Client: The target is a CdiI immunity protein domain-containing protein from Thermosporothrix. Its site mixes charged side chains, hydrophobic ones and backbone groups across helices, strands and loops. How does a nanobody cover the greasy parts while giving the polar groups partners to replace water?

The target sequence is MDIVLDTVCTFDKVVNQFLAEYCEIGEDLRITDDELFHEFRQYWLQVTHDDHYPALLGQFRVYLTEHGYRSSSGKHPEWYGLTLRKR

The starting nanobody is QVQLQESGGGLVQAGGSLRLSCAASGSIGDNDIAGWYRQAPGKQREFVAISRGESRFYAGSVKGRFTISRDNAKNTVYLQMNSLEPEDTAVYYCNVLDAFDEYWGQGTQVTVSA

The predicted pose of the binder on its target:
């Protein structure tokens, strides 16, 4: 069991933990935006107990873009460079 | 806390090579994401390369010219930059993301002259 933070978690810290624990990186990896956000939102709820955080999806997408992950355009965007670890 | 210090920047002519190093004050684990970003004057910081374990991911503009590597025994991340172009001129930042925090170095200047 990893160290559990019992203070207010920032958005960045929660995303960092999600990437480290739930995601893989690689040149050939991709995942749909819908699937990735579904898992991140579940993790967010589990960690923060906050189901009313405003613009969570938008902030998540900005964070990924700033860290080099690129998404396709269209109705069903995909992220390149990462996917979810198999459980 | 992990502290990161970049080195190896400098002035080089187009077509030349440089190797950047990023020394970490603590352990860089196989599951930690280590990488390089760069920022040119008046532009947003942009992604260059990241690695985790044996996995690597590069920006399209540097793929084939730059190689990220790491030596976990020395707690050091490297960026080998070949075939440098004036457009590669920027401050290069090392970044490490572990399960708890994200760490940034202070940057090293790379200048590529025509």
């Amino acid at each position: 069991m990893d160290i559990v933070l019992d203070t207010v978690c920032t958005f960045d810290k929660v995303v960092n933990q999600f990437l480290a624990e739930y995601c893989e990186i690689g040149e050939d990896l991709r995942i749909t935006d819908d699937e990735l956000f579904h898992e991140f939102r579940q993790y967010w709820l589990q960690v923060t107990h906050d189901d009313h955080y405003p613009a969570l999806l938008g902030q998540f997408r900005v964070y990924l873009t700033e860290h080099g992950y690129r998404s396709s355009s269209g109705k069903h965007p995909e992220w390149y460079g990462l996917t979810l670890r198999k459980r | 806390q992990v502290q990161l210090q970049e080195s190896g920047g400098g002035l080089v002519q187009a077509g030349g090579s440089l190797r950047l190093s990023c020394a970490a004050s603590g352990s860089i684990g196989d599951n930690d994401i280590a990488g390089w970003y760069r920022q040119a004057p008046g532009k947003q910081r942009e992604f260059v390369a990241i690695s985790r374990g044996e996995s690597r991911f590069y920006a399209g503009s540097v793929k084939g010219r730059f190689t990220i590597s790491r030596d976990n025994a020395k707690n050091t991340v490297y960026l080998q930059m070949n075939s440098l172009e004036p457009e590669d001129t920027a401050v290069y930042y090392c970044n490490v993301l572990d399960a708890f925090d994200e760490y940034w170095g202070q940057g090293t200047q790379v200048t590529v002259s025509a």

Consultant: Every structure and binding verdict here comes from computation, with no experiment behind it. Numbering runs sequentially along each chain rather than by an antibody scheme, and mutations are always in the binder. Each step is made on, and compared with, the best design so far, called the reference.

Client: What does F57W+D98E do to the starting design?

Consultant: It is about level by the score, so the reference stays. In CDR2, binder F57 rests against target E27, Y69 and G81. Tryptophan keeps E27 and G81, trades Y69 for target R70 and Y80, and hydrogen bonds to the target's G68 backbone. In CDR3, D98 only grazes target N16, and glutamate finds no lasting partner. The extra contacts bring the pair no net gain.

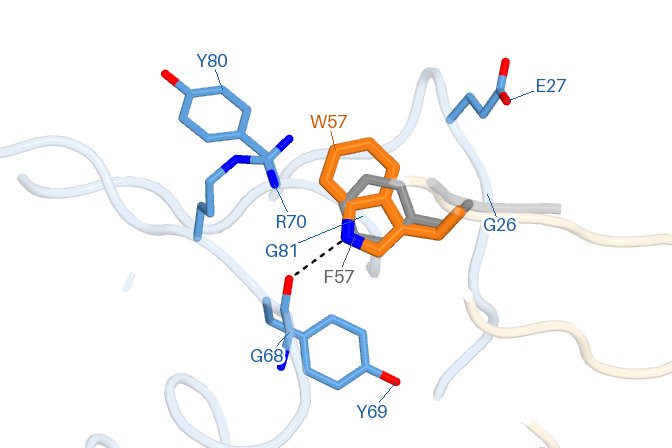
F57W near target E27, G68, Y69 and Y80, with the old side chain gray, the new one orange and target residues blue. The close-ups each come from a single predicted structure, whose polar contacts are dashed; only those that persist from model to model count as bonds in the text.

Client: And N31D+L97N?

Consultant: That is predicted to weaken binding greatly. Binder N31, in CDR1, brushes target R85, while L97, in CDR3, lies against target N16. The variant cannot be placed reliably, so its contacts are unknown. Making leucine polar may spoil the packing, but either mutation could be responsible.

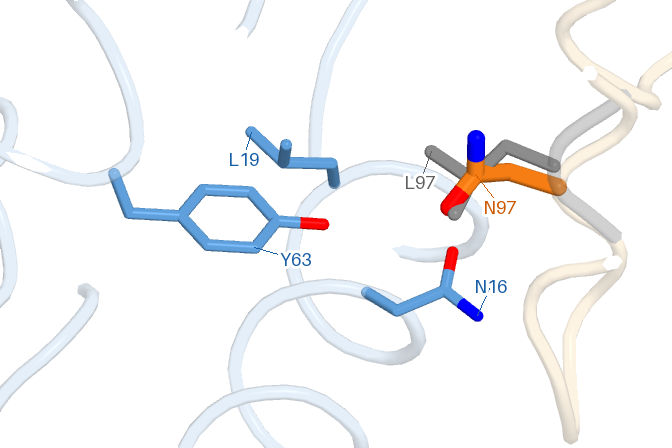
L97N beside target N16, L19 and Y63.

Client: How about F100L+E102Y, both in CDR3?

Consultant: It is far inferior by the score. Binder F100 leans on target I3, and E102 both touches and hydrogen bonds to target H67. The pair shrinks a hydrophobic side chain and swaps a carboxylate for a bulky ring, and no dependable binding arrangement emerges to show which matters.

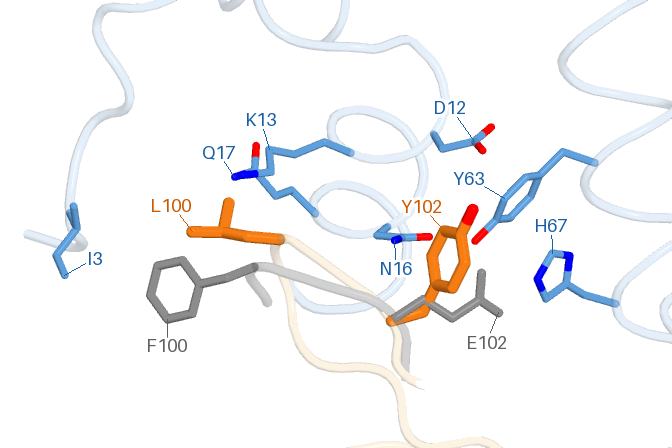
F100L+E102Y laid onto the reference pose, near target I3, N16 and H67.

Client: What happens with D101G alone?

Consultant: It is predicted to impair binding severely. Binder D101 forms a salt bridge with target K13, which glycine cannot make, and the variant's placement becomes uncertain. The charge pair probably helps anchor CDR3, though added loop flexibility could also contribute.

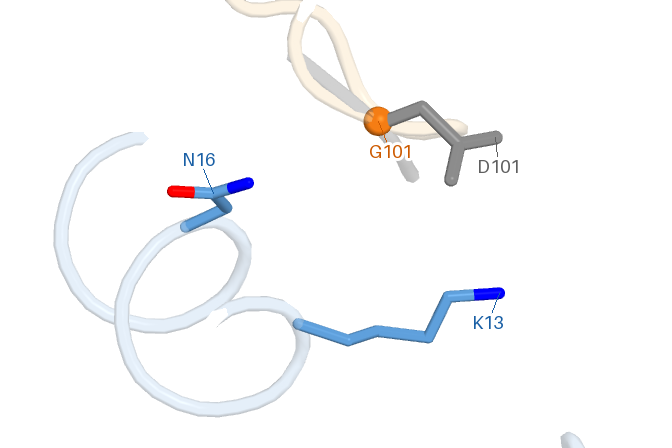
D101G overlaid on the reference pose, with target K13 and N16.

Client: And F57V?

Consultant: Far inferior by the score, with no trustworthy model of the complex. Valine is hydrophobic but short and branched, so it presumably cannot span target E27, Y69 and G81 as the flat ring does.

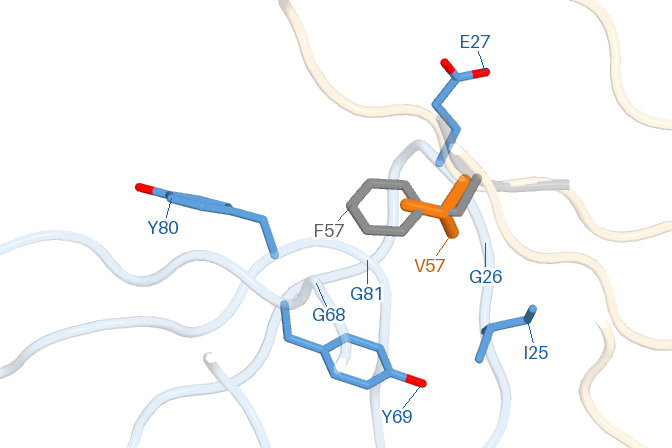
F57V among target I25, E27, Y69 and G81.

Client: What about F57Y+D98E?

Consultant: This step is predicted to weaken binding. Tyrosine adds a hydroxyl to the ring lying on target E27, Y69 and G81, while binder position 98 starts with hardly any contact. The new geometry is unresolved. Since F57W+D98E holds level, tyrosine appears less suitable than tryptophan in that background, perhaps because its hydroxyl is awkward to accommodate.

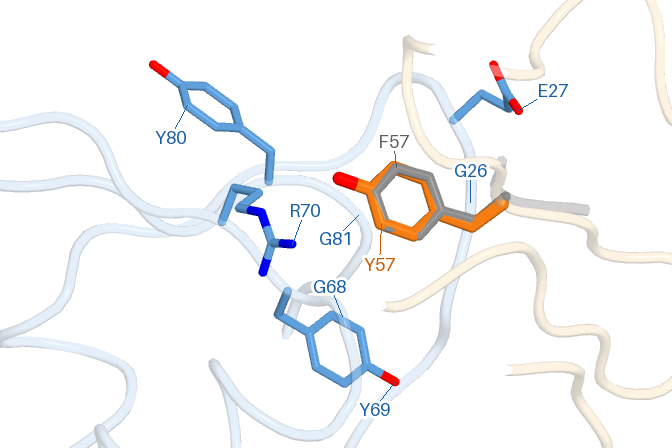
F57Y near target E27, Y69, R70 and G81.

Client: What does Y58F do?

Consultant: It is predicted to strengthen binding greatly, and becomes the reference. Binder Y58 scarcely reaches target E27, whereas F58 hydrogen bonds to it through the binder's backbone. In this model, binder F57 also reaches target R70 and Y80, and binder N31 bonds to target A20 and R85. Removing the hydroxyl may let CDR2 settle differently, an indirect effect, since the ring itself makes no new contact.

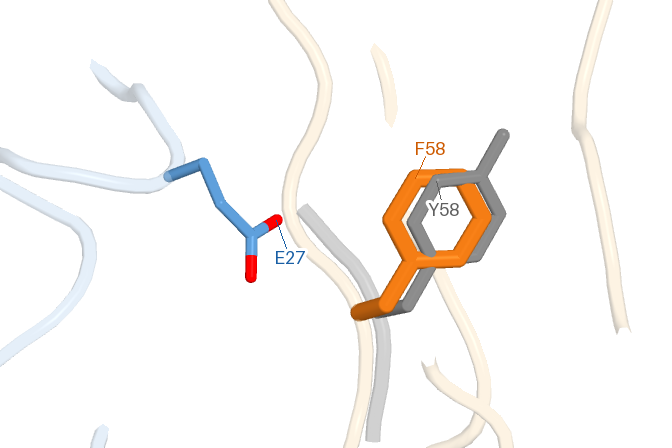
Y58F beside target E27.

Client: With F58 in place, how does F57L+E102N fare?

Consultant: It is far inferior by the score. Leucine removes the ring that covers the patch around target Y69 and Y80, and asparagine shortens and neutralizes the partner of target H67. With no reliable placement, the two losses cannot be separated.

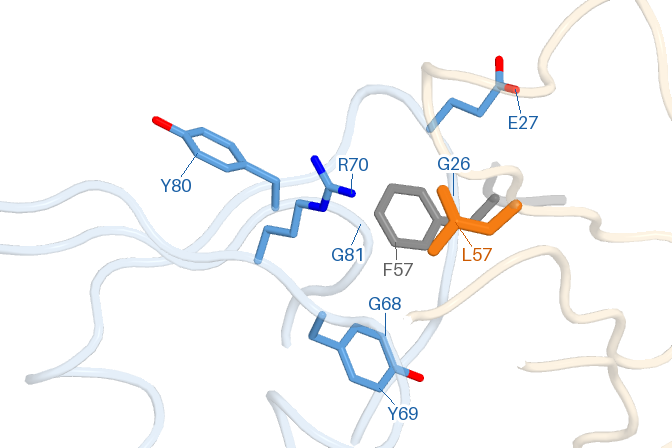
F57L among target E27, Y69, Y80 and G81.

Client: And N31Q+R52N?

Consultant: The pair is predicted to impair binding sharply. Binder N31 hydrogen bonds to target R85 and the A20 backbone. Binder R52, in CDR2, bonds to the backbone of target L19 and C23 and lies along I25. Asparagine probably lacks arginine's reach, and glutamine may overshoot, but the variant's model is too uncertain to tell.

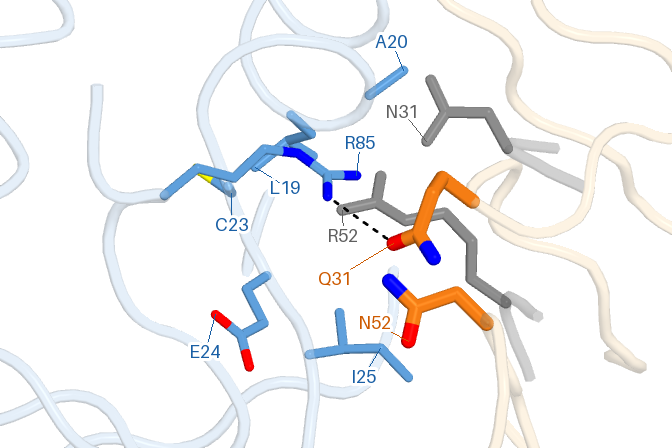
N31Q+R52N near target L19, A20, C23, I25 and R85.

Client: What comes of F58K?

Consultant: It is predicted to weaken binding greatly. The backbone bond to target E27 disappears, and lysine hardly meets that residue despite its opposite charge. Binder K63 also loses its salt bridge to E27, and binder N31 its bond to the target's A20 backbone. This suggests that phenylalanine supports the seating of the wider interface.

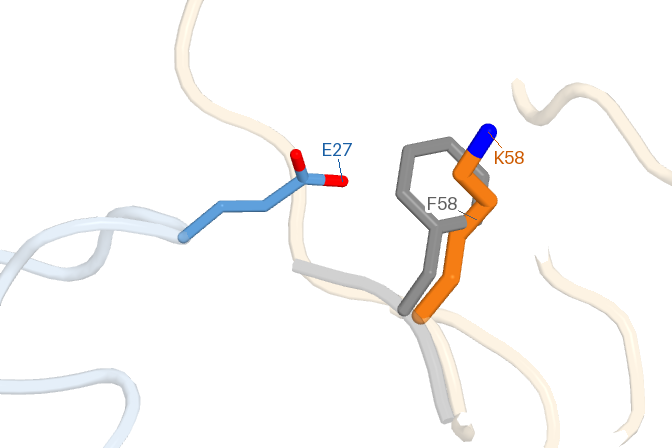
F58K beside target E27.

Client: And E102Y by itself?

Consultant: It is far inferior by the score, and no credible pose results. Glutamate's hydrogen bond and close fit with target H67 are apparently hard for a phenol to reproduce. So E102Y is harmful without F100L, whose own effect remains unknown.

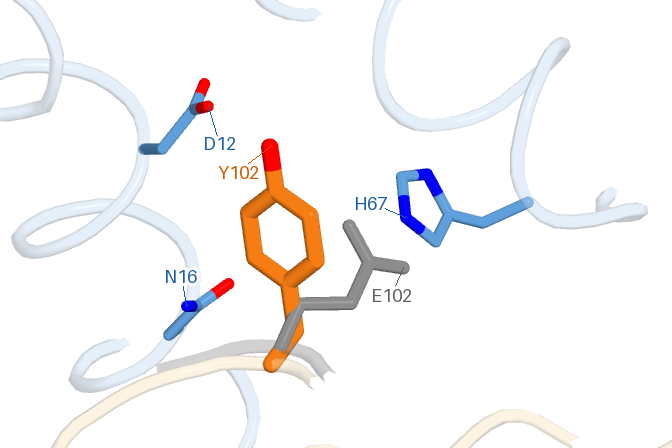
E102Y laid onto the reference pose, with target D12, N16 and H67.

Client: How does R56T+A99G compare?

Consultant: It is predicted to improve binding, and both mutations join Y58F in the reference. Threonine keeps the backbone-to-backbone hydrogen bond that R56 makes with target E27. Binder A99 only skims target K13, N16, Q17 and A20, but G99 bonds to N16 through its backbone, and binder D101 gains a similar bond. Glycine may let CDR3 approach the helix more closely, although neither mutation is tested alone.

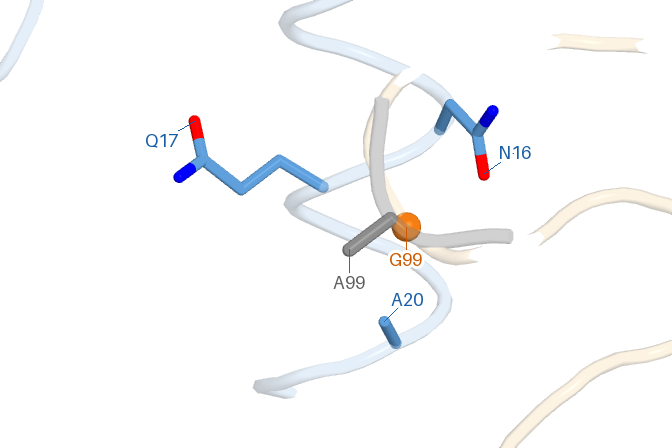
A99G beside target N16, Q17 and A20.

Client: What does F57V do on this reference?

Consultant: It is again far inferior by the score. Phenylalanine covers target E27, Y69, Y80 and G81, while valine meets only G26 and G81. Binder N31 also loses its bonds to target A20 and R85, so the smaller side chain may shift the whole nanobody.

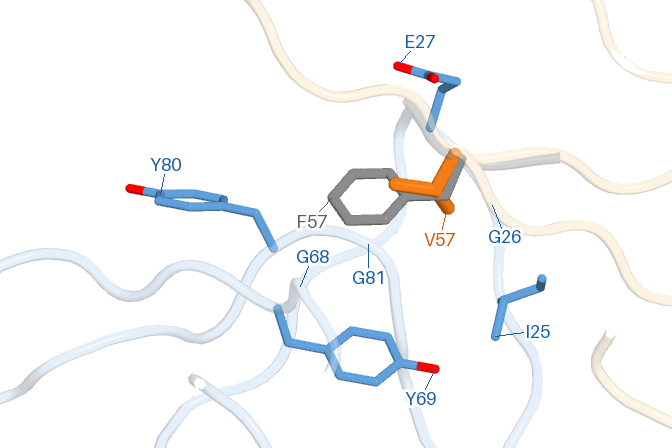
F57V with target G26, E27, Y69, Y80 and G81.

Client: And N31D alone?

Consultant: It is predicted to impair binding greatly. Asparagine's bonds to target R85 and the A20 backbone give way to a faint touch on R85. Binder R52 picks up contacts with target A20, but binder G99 loses its bond to target N16. Aspartate might look suited to a nearby arginine, yet it cannot donate a hydrogen bond to a backbone carbonyl, which may explain the loss.

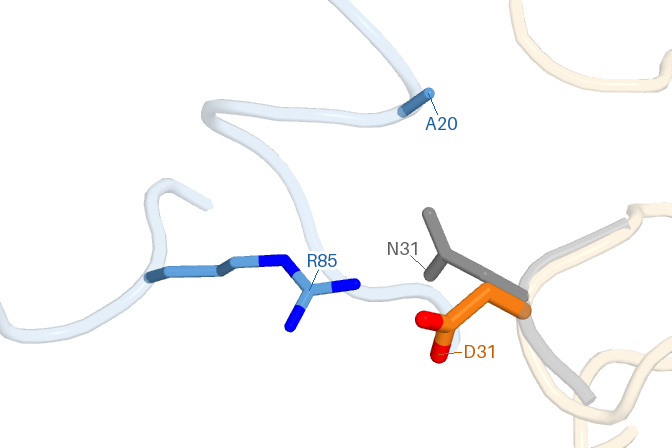
N31D beside target A20 and R85.

Client: What about S55F?

Consultant: By the score, it is far inferior. Binder S55 nestles against target I25 and hydrogen bonds to its backbone. Phenylalanine has no hydroxyl and probably needs too much room, though the variant yields no firm geometry to confirm that.

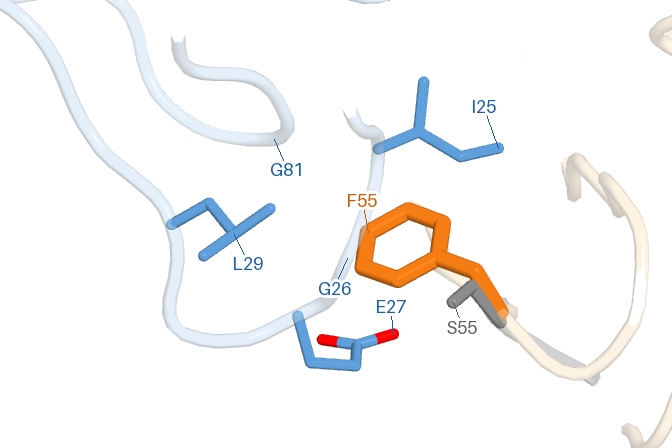
S55F overlaid on the reference pose, near target I25, G26, E27 and L29.

Client: And R52Y?

Consultant: It is predicted to weaken binding greatly, leaving the pose in doubt. Arginine sits near the like charge of target R85, so a neutral residue could seem attractive. But a rigid tyrosine is unlikely to replace the guanidinium group's bonds to the backbone of both target L19 and C23.

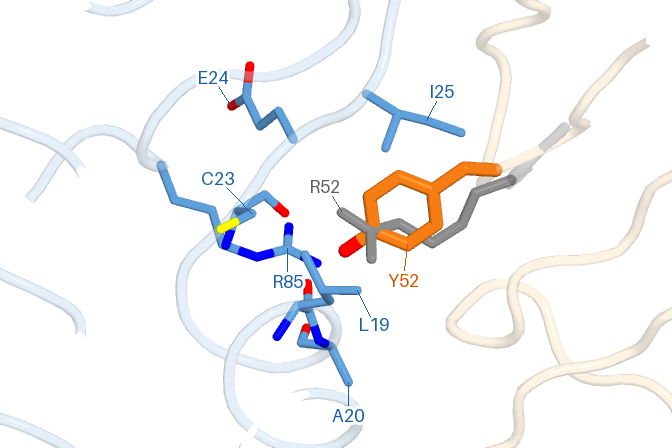
R52Y laid onto the reference pose, with target L19, C23, I25 and R85.

Client: How does R52E+L97D do?

Consultant: This step is far inferior by the score, with no convincing complex. Glutamate could complement target R85, but cannot donate arginine's hydrogen bonds to the target backbone. Aspartate puts a charge where leucine meets target N16. Either could account for the result.

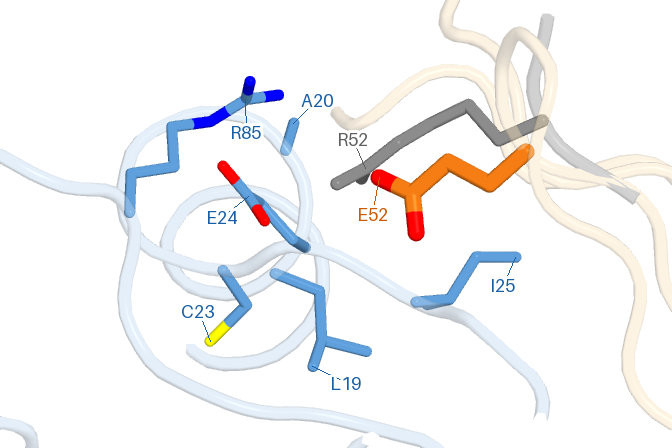
R52E overlaid on the reference pose, near target L19, C23, E24 and R85.

Client: And F58D?

Consultant: It is predicted to impair binding severely. The backbone bond to target E27 is replaced by a close approach of two negative charges. Repulsion plausibly contributes, but lysine and tyrosine also trail phenylalanine, which points to a preference for a nonpolar ring.

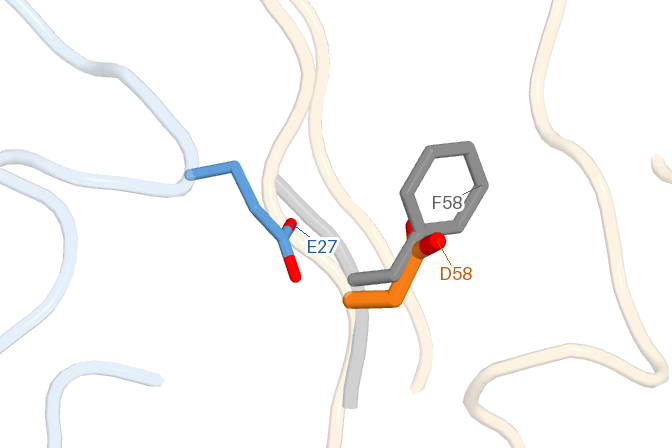
F58D beside target E27.

Client: What about L97W?

Consultant: It is far inferior by the score. Leucine fits against target N16, while the tryptophan variant has no well-defined position on the target. The indole may simply be too large for the space.

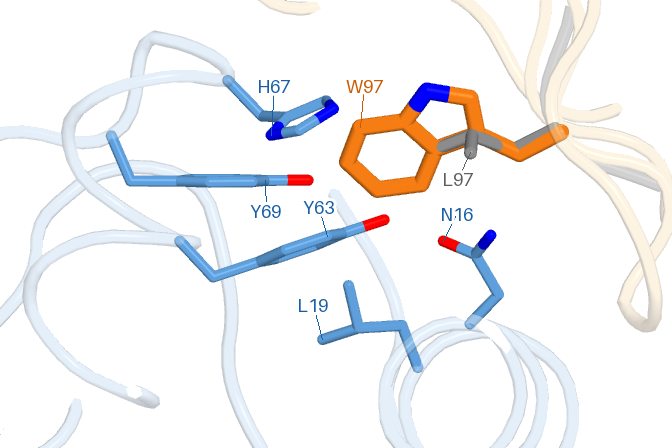
L97W among target N16, L19, Y63, H67 and Y69.

Client: Which design comes out best overall?

Consultant: The one carrying R56T+Y58F+A99G, which is far superior to the start by the score and has a confidently predicted interface.

Its sequence is QVQLQESGGGLVQAGGSLRLSCAASGSIGDNDIAGWYRQAPGKQREFVAISRGESTFFAGSVKGRFTISRDNAKNTVYLQMNSLEPEDTAVYYCNVLDGFDEYWGQGTQVTVSA

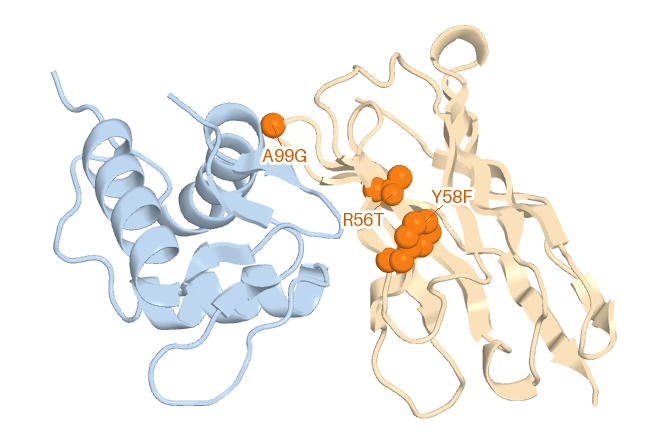
The whole final complex, with the target pale blue, the binder pale orange and the side chains changed by R56T+Y58F+A99G as orange spheres.

Client: So what does this target want from a binder?

Consultant: The predictions favor hydrogen bond donors aimed at the target's backbone: binder N31 to A20, R52 to L19 and C23, and a small S55 to I25. They favor a broad aromatic side chain at binder 57, with phenylalanine best supported, along with phenylalanine at 58 and a medium-sized hydrophobic residue at 97. T56 and G99 are favored as a pair, with their backbones bonding to target E27 and N16.

Among charged residues, binder D101 pairs with target K13, E102 with H67, and framework K63 with E27. Binder Y37, F47 and I50 add modelled packing around target H67, G68, Y69 and I25, though no step tests them.

The predictions disfavor shrinking binder 57, adding bulky rings at 52, 55, 97 or 102, charging 58 and removing the acid at 101. They also warn against matching charges by proximity alone, especially when that costs a hydrogen bond to the target's backbone.